Residue replacements in a nanobody designed against an acylphosphatase

The target was an acylphosphatase from Bombilactobacillus.

Target sequence: MTTKHIAVDVYGRVQGVGFRYTTLSYAQKYELVGSVANRSDGSVHIEAQGTAENLSKFLHIIKSGPSHFAHVDHVQVQERPLENYSQFSIS

Starting nanobody (VHH) sequence: QLQLVESGGGLVQAGGSMRLSCAASGFSDNTIVGWHRQAPGKQRELVAKIYRDTTKYDDSVKGRFTISRDNTKNTVYLQMNSLKVEDTAVYYCAALQLSSLTVKLYWGQGTQVTVSS

Here is the predicted structure of the unmutated complex.
Amino acid sequence: MTTKHIAVDVYGRVQGVGFRYTTLSYAQKYELVGSVANRSDGSVHIEAQGTAENLSKFLHIIKSGPSHFAHVDHVQVQERPLENYSQFSIS
Amino acid sequence: QLQLVESGGGLVQAGGSMRLSCAASGFSDNTIVGWHRQAPGKQRELVAKIYRDTTKYDDSVKGRFTISRDNTKNTVYLQMNSLKVEDTAVYYCAALQLSSLTVKLYWGQGTQVTVSS
């Protein structure tokens, strides 16, 4: 089972609406390590590492708007080299 | 802090069998345990995982490897049958511990498995 690492930038009404905690819930569901953080430009930045299959499912949820309170306008995705993440953190 | 210790590795002839053990200080119900392997010059890959009563295997080991869990001993096993030279790797036990607001990944030190032709 192939492990991949993606960086995801999420734009829209995504800060102050519980988006980071919802992202943590899906990271738990899809067995992902990495991080989620608010950016100063109003975007949310996600680093996610796990199996390719679970990353695909996770990314689908993020693009669809993972909560009733968030509105996702668009998403930018980049594949990154594997990292030594030991948890999924919120900052 | 969860601690994991692998054992059971060694040298085995192709076609042979071997059982790896991963002893933990404690596994909760919300802990996913996986066996990973890393062959020389390769990236570490997930081979098998177990969560409660659900198991999943990489296609390269299906039918040959069986992951199992003994909660009374806090130990997870990998039974490896019909071993091939390409199964040669360091095998690592990993535990993904889930709680309400955390996801934490713990690794063992690894045990070498060498399959000779």
């Amino acid at each position: 089972m192939t492990t991949k690492h993606i960086a995801v930038d999420v734009y829209g009404r995504v800060q102050g609406v519980g988006f980071r905690y919802t992202t943590l819930s899906y990271a738990q569901k899809y067995e992902l390590v990495g991080s989620v953080a608010n950016r100063s430009d109003g975007s949310v930045h996600i680093e996610a590492q796990g199996t390719a299959e679970n990353l695909s499912k996770f990314l689908h949820i993020i693009k669809s708007g993972p909560s009733h309170f968030a509105h996702v306008d668009h998403v930018q995705v980049q594949e990154r080299p594997l990292e030594n993440y030991s948890q999924f953190s919120i900052s | 802090q969860l601690q994991l210790v692998e054992s059971g590795g060694g040298l085995v002839q192709a076609g042979g069998s071997m059982r790896l053990s991963c002893a933990a200080s404690g596994f909760s119900d919300n802990t996913i345990v996986g066996w990973h392997r890393q062959a020389p010059g390769k990236q570490r890959e997930l081979v098998a995982k177990i969560y409660r009563d659900t198991t999943k295997y990489d296609d390269s080991v299906k039918g040959r490897f069986t992951i199992s869990r003994d909660n009374t001993k806090n130990t997870v096993y990998l039974q490896m049958n019909s071993l091939k030279v390409e199964d040669t790797a360091v095998y690592y036990c990993a535990a993904l511990q889930l709680s309400s607001l955390t996801v934490k990944l713990y690794w063992g030190q690894g045990t070498q498995v060498t399959v000779s032709s």

Nothing here was measured; every structure and every effect on binding is a computed prediction.

The first step replaced S with R at position 100 (numbered sequentially along the chain), in the binder's CDR3 loop. Predicted affinity rose. Serine and arginine both only grazed the target's Q28, so the contacts did not explain the gain. This variant became the current lead, the design on which the next replacement was made and against which it was judged.

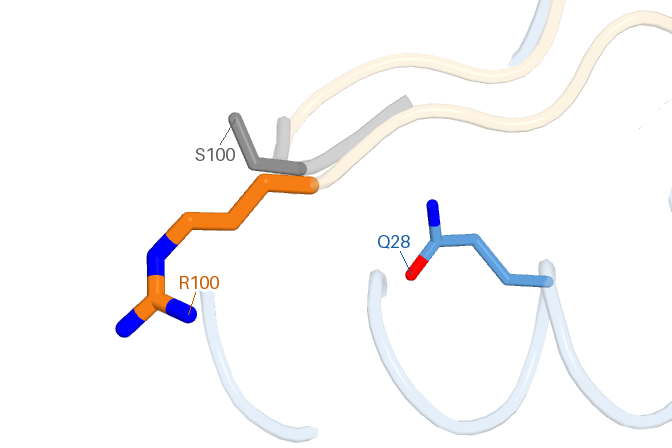
S to R at position 100 beside target Q28, with the old side chain in gray, the new one in orange and the target in blue. Each close-up shows one of several predicted models, with close polar atoms joined by dashes; the description keeps to bonds found in a majority of the models.

Next came K to P at position 104, also in CDR3, and computed binding went down sharply. The lysine had made only glancing contact with target S86 and Q87, yet the variant could not be placed reliably on the target. Binder residues 103 and 105 both formed backbone hydrogen bonds with the target, and proline's constrained ring may have distorted this stretch. K104 stayed.

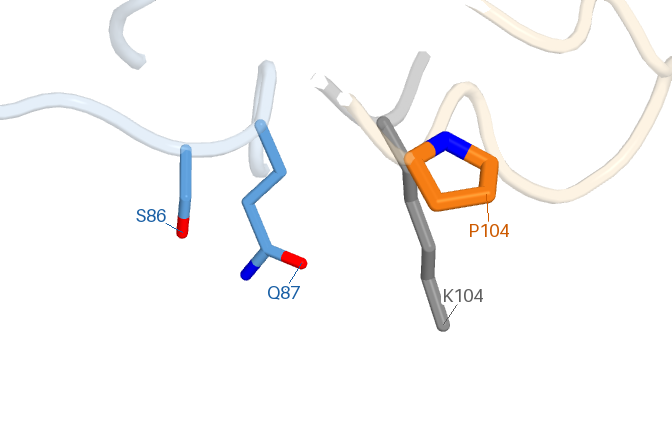
K to P at position 104, laid onto the earlier pose, with target S86 and Q87.

R to D at position 100 was then paired with L to Y at position 101. Predicted affinity fell steeply. In the current lead, L101 rested against L24 on a target helix and R100 brushed target Q28; the variant had no dependable binding mode. The reversed charge, the larger ring or both could have been responsible, and neither was kept.

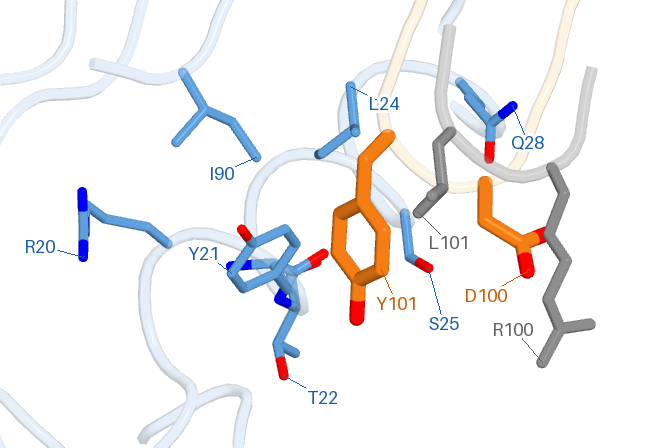
R to D at position 100 and L to Y at position 101, laid onto the earlier pose, with target residues including Y21, L24 and Q28.

With D to V at position 58, in CDR2, computed binding went far down. The aspartate had lain against the target's first residue, M1, and hydrogen-bonded to its backbone. No convincing complex emerged with valine, whose side chain cannot form such a bond, a plausible reason for the loss. The current lead was unchanged.

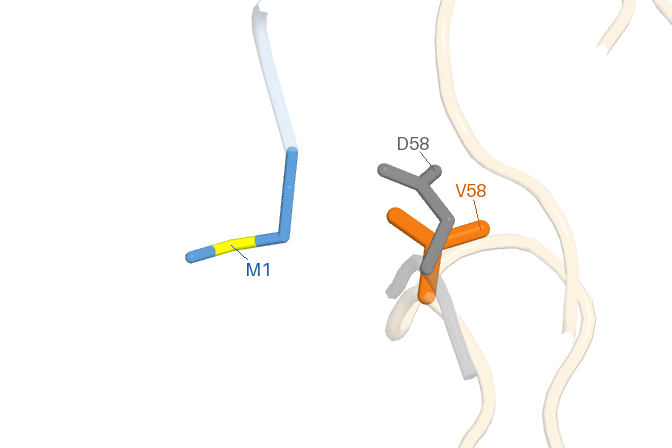
D to V at position 58, with target M1.

The following step tried D to G at position 58, and predicted affinity fell heavily. Again the binder had no well-defined position on the target. Since a branched side chain and no side chain fared alike, the likelier problem was the loss of aspartate's polar contact with target M1, rather than crowding. D58 was retained.

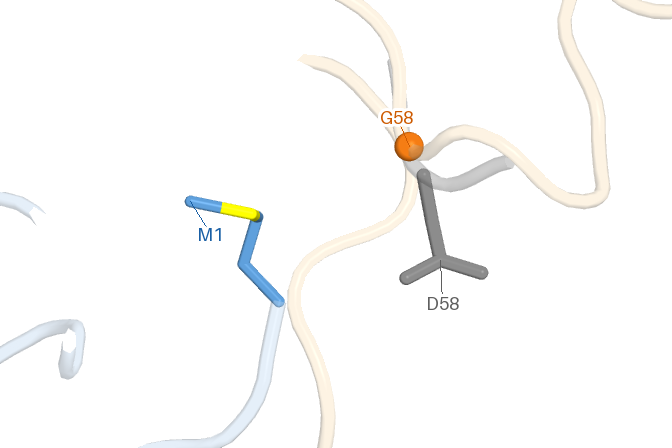
D to G at position 58, with target M1.

Two CDR3 replacements came together, V to H at position 103 and L to H at position 105. Computed binding went down by a wide margin. V103 had nestled against target Q28 and F88, and L105 against V33 and S86, with main-chain hydrogen bonds to F88 and S86 respectively. The variant gave no trustworthy complex and was dropped. Polar rings probably suited these partly hydrophobic sites poorly, though the two effects could not be separated.

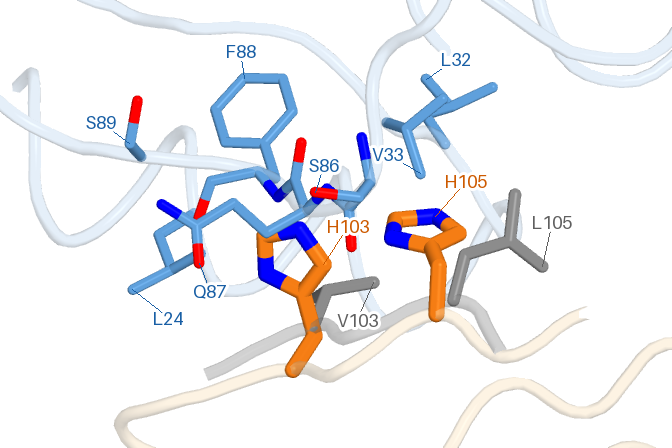
V to H at position 103 and L to H at position 105, laid onto the earlier pose, with target residues including V33, S86 and F88.

When S to D at position 99 was combined with T to L at position 102, predicted affinity fell sharply. Both original residues had hydrogen-bonded to target Q28 through their backbones, and the variant's placement was uncertain. A replacement keeps those backbone atoms, so the new side chains may instead have altered the loop shape that presented them. The pair was discarded.

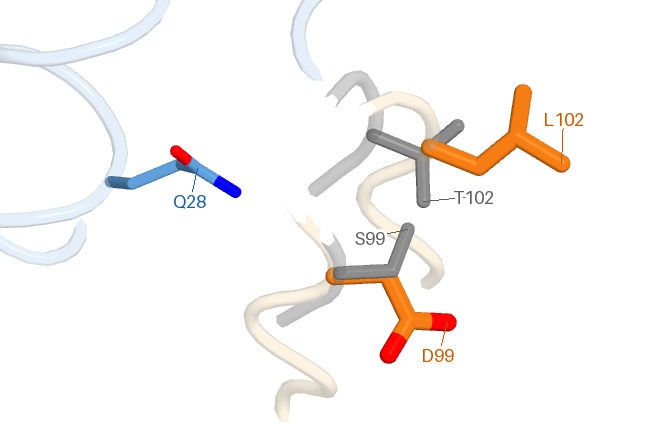
S to D at position 99 and T to L at position 102, laid onto the earlier pose, with target Q28.

Another step joined S to T at position 28, in CDR1, with V to I at position 103. Computed binding went up. Binder residue 28 had no lasting contact with the target in either form. I103 kept valine's contacts with target Q28 and F88, including the backbone bond, and also reached L24 and A27 on the target helix. Its extra carbon plausibly filled the site better, although neither replacement was tested alone. Both passed into the current lead.

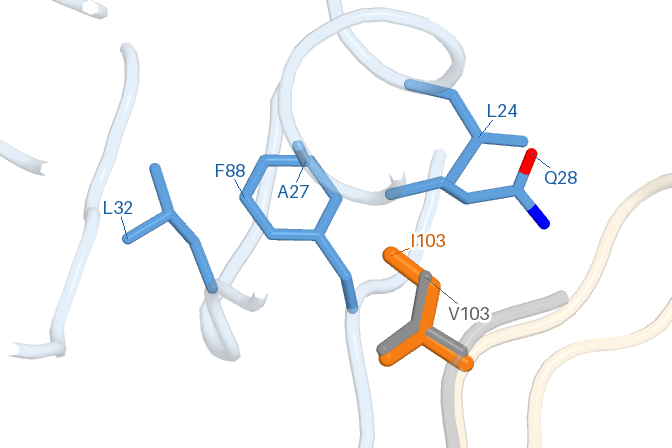
V to I at position 103, with target L24, A27, Q28, L32 and F88.

After I to N at position 103 together with L to W at position 105, predicted affinity fell a long way. The two aliphatic residues had covered target L24, A27, Q28, V33, S86 and F88, whereas the variant found no clear fit. Asparagine may have been too polar, or tryptophan too bulky, or both. I103 and L105 remained.

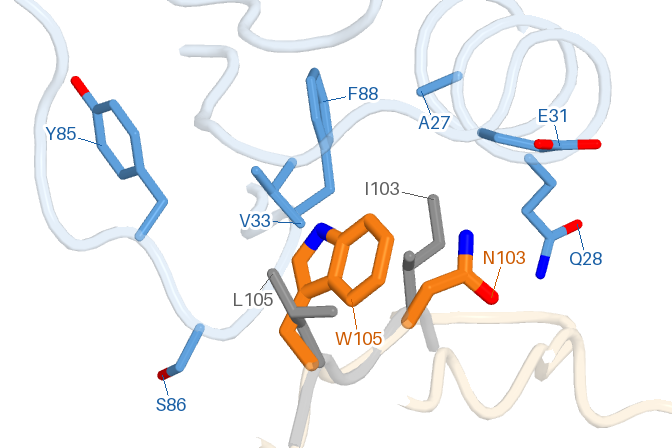
I to N at position 103 and L to W at position 105, laid onto the earlier pose, with target residues including A27, V33 and F88.

Replacing L with M at position 101 left computed binding about level. Methionine preserved leucine's contact with target L24 and added one with Y21. An extra contact need not bring a gain; perhaps the cost of ordering a more flexible side chain offset it. The current lead kept L101.

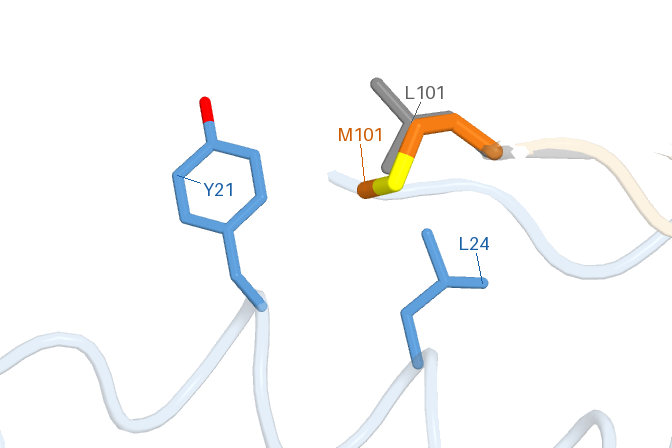
L to M at position 101, with target Y21 and L24.

The next replacement, L to S at position 98 in CDR3, produced a large fall in predicted affinity. Leucine had only skimmed target Q28, so its contacts did not account for the lack of a reliable complex with serine. It may have supported the loop's own fold, and it was left in place.

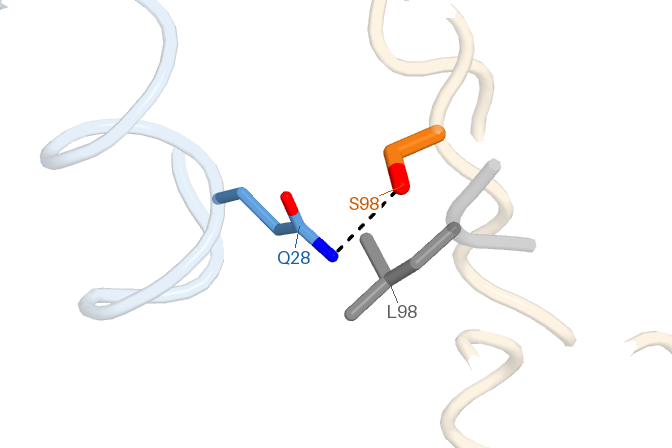
L to S at position 98, with target Q28.

L to Y at position 96, near the start of CDR3, sent computed binding steeply down. Leucine had sat against target E31, and with tyrosine no bound arrangement could be trusted. The binder's I32 and K49 also gathered around E31, which perhaps left too little room for an aromatic ring. L96 stayed.

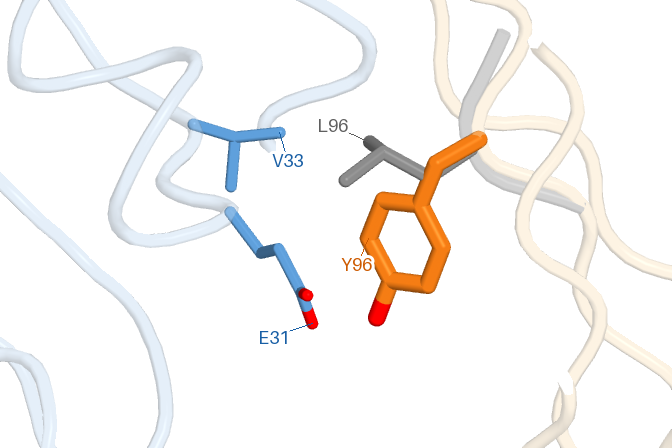
L to Y at position 96, laid onto the earlier pose, with target E31 and V33.

Then L to R at position 105 was tried, and predicted affinity fell greatly. Leucine's contacts with target V33 and S86 gave way to an ill-defined complex, and the variant was set aside. This step isolated position 105. Together with the paired histidine and tryptophan variants, it suggested a site suited to a medium-sized nonpolar side chain, where burying a charge would be costly.

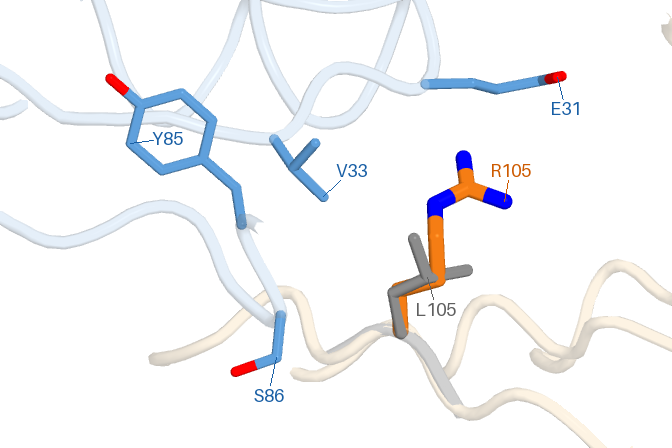
L to R at position 105, laid onto the earlier pose, with target E31, V33, Y85 and S86.

With S to G at position 99, computed binding went up. Glycine made the same backbone hydrogen bond to target Q28 as serine had. Elsewhere, the binder's framework residue Q43 gained a hydrogen bond to the backbone of target T3 and recovered a contact with L82 seen in the starting design. Glycine's conformational freedom may have eased the CDR3 turn and let the binder settle differently. G99 joined the current lead.

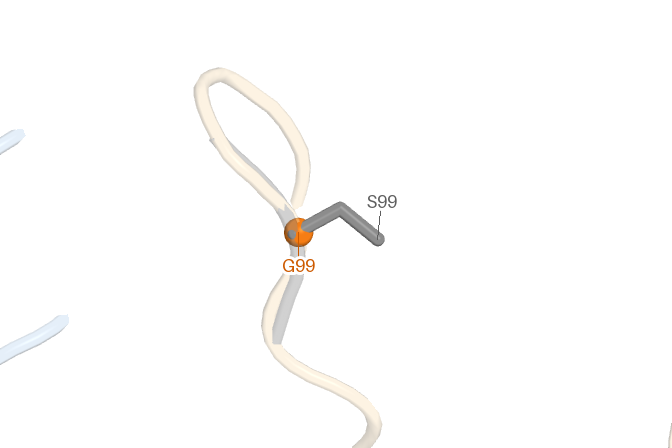
S to G at position 99, with no target residue near enough to be drawn.

D to G at position 58 was repeated on this new background. Predicted affinity again fell sharply. Aspartate had still been holding target M1, and without it the binder could not be positioned with confidence. The gain in CDR3 evidently did not make this separate anchor dispensable, and D58 was kept.

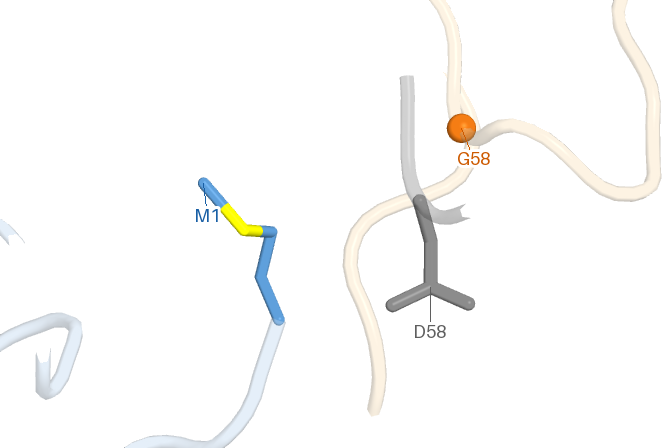
D to G at position 58, beside target M1.

A step in CDR2, K to Y at position 49, took computed binding far down. Lysine had formed a salt bridge with target E31, while the tyrosine variant lacked a credible binding mode. A neutral ring cannot supply that charge pairing, which was a likely cause. The current lead stood.

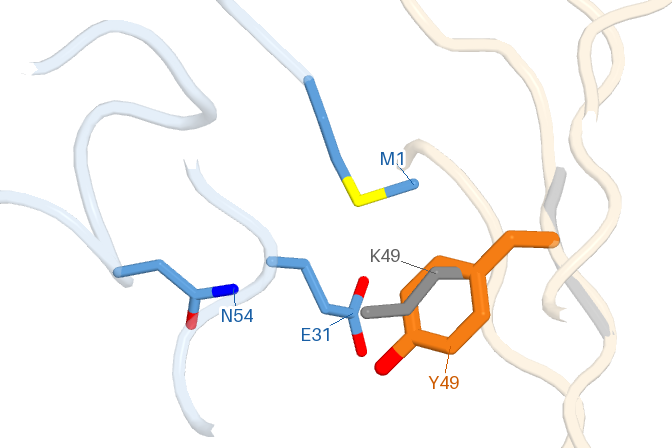
K to Y at position 49, laid onto the earlier pose, with target M1, E31 and N54.

Following R to G at position 100, predicted affinity fell heavily. Arginine had hardly engaged target Q28, so the contacts did not explain why the variant's placement became unreliable. Serine had been workable here in the starting design; consecutive glycines at 99 and 100 may have made the loop too floppy. R100 was retained.

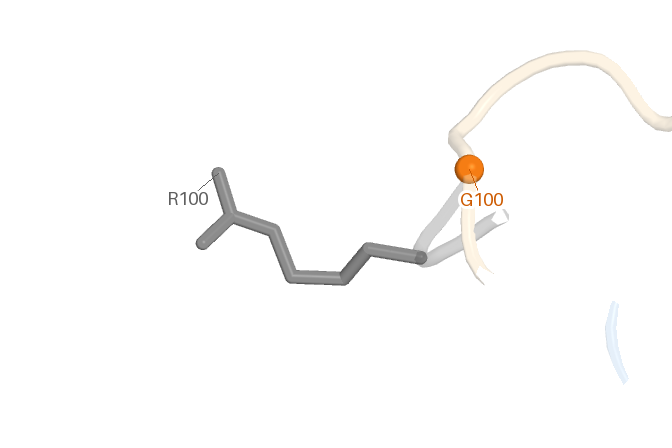
R to G at position 100, laid onto the earlier pose, with no target residue near enough to be drawn.

K to Q at position 49 was combined with G to S at position 99, and computed binding went down steeply. K49 had paired with target E31 and G99 had bonded to target Q28; the variant yielded no dependable complex and was rejected. Because restoring S99 recreated an earlier lead apart from Q49, the comparison pointed mainly to position 49. Glutamine, like tyrosine, probably could not stand in for a positive charge.

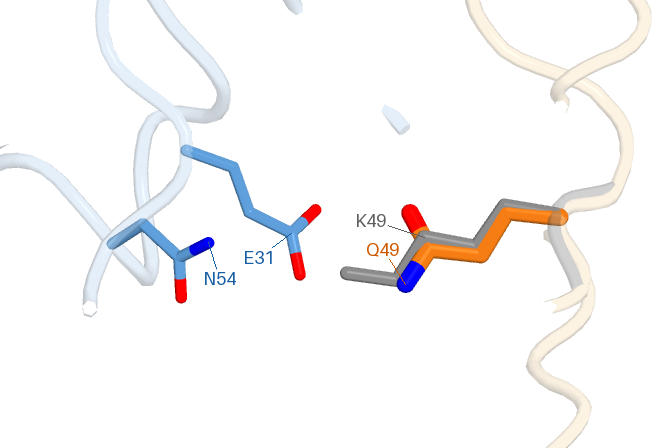
K to Q at position 49, laid onto the earlier pose, with target E31 and N54.

The best design overall carried S to T at position 28, S to G at position 99, S to R at position 100 and V to I at position 103. Its predicted affinity had risen far above that of the start, although confidence in the modelled interface was only moderate.

Final sequence: QLQLVESGGGLVQAGGSMRLSCAASGFTDNTIVGWHRQAPGKQRELVAKIYRDTTKYDDSVKGRFTISRDNTKNTVYLQMNSLKVEDTAVYYCAALQLGRLTIKLYWGQGTQVTVSS

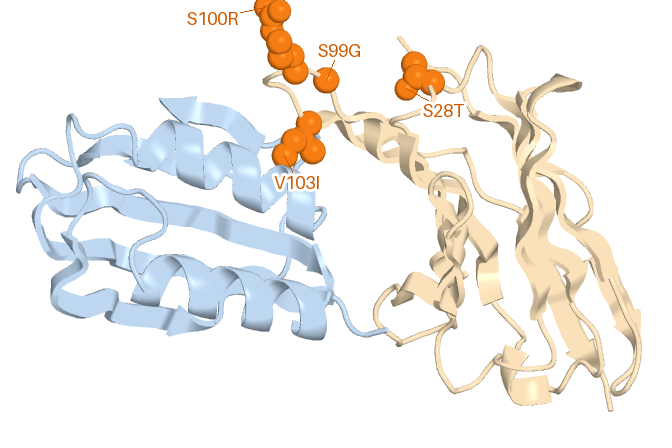
The whole final complex, with the target in pale blue, the binder in pale orange and the side chains that differ from the start as orange spheres.

For this target, the predictions favored a CDR3 that bonded through its backbone to target Q28, S86 and F88 while presenting aliphatic side chains. That meant isoleucine at binder position 103 against target L24, A27, Q28 and F88, leucine at 105 against V33, leucine at 96 against E31, and leucine or methionine at 101 against L24. They also favored the binder's L98, G99 and R100, possibly for their influence on loop shape.

Outside CDR3, the favored anchors were charged: lysine at binder position 49 for target E31, and aspartate at 58 for the backbone of target M1. The binder's I32, Q43, L46 and K56 also contacted the target, K56 through a salt bridge with E53, but they were never varied. The predictions argued against removing the charges at 49 and 58, and against tyrosine at 96, serine at 98, glycine at 100 beside G99, proline at 104 and arginine at 105. Less directly, from paired replacements, they discouraged polar side chains at 103, rings at 105 and aspartate at 99 or 100.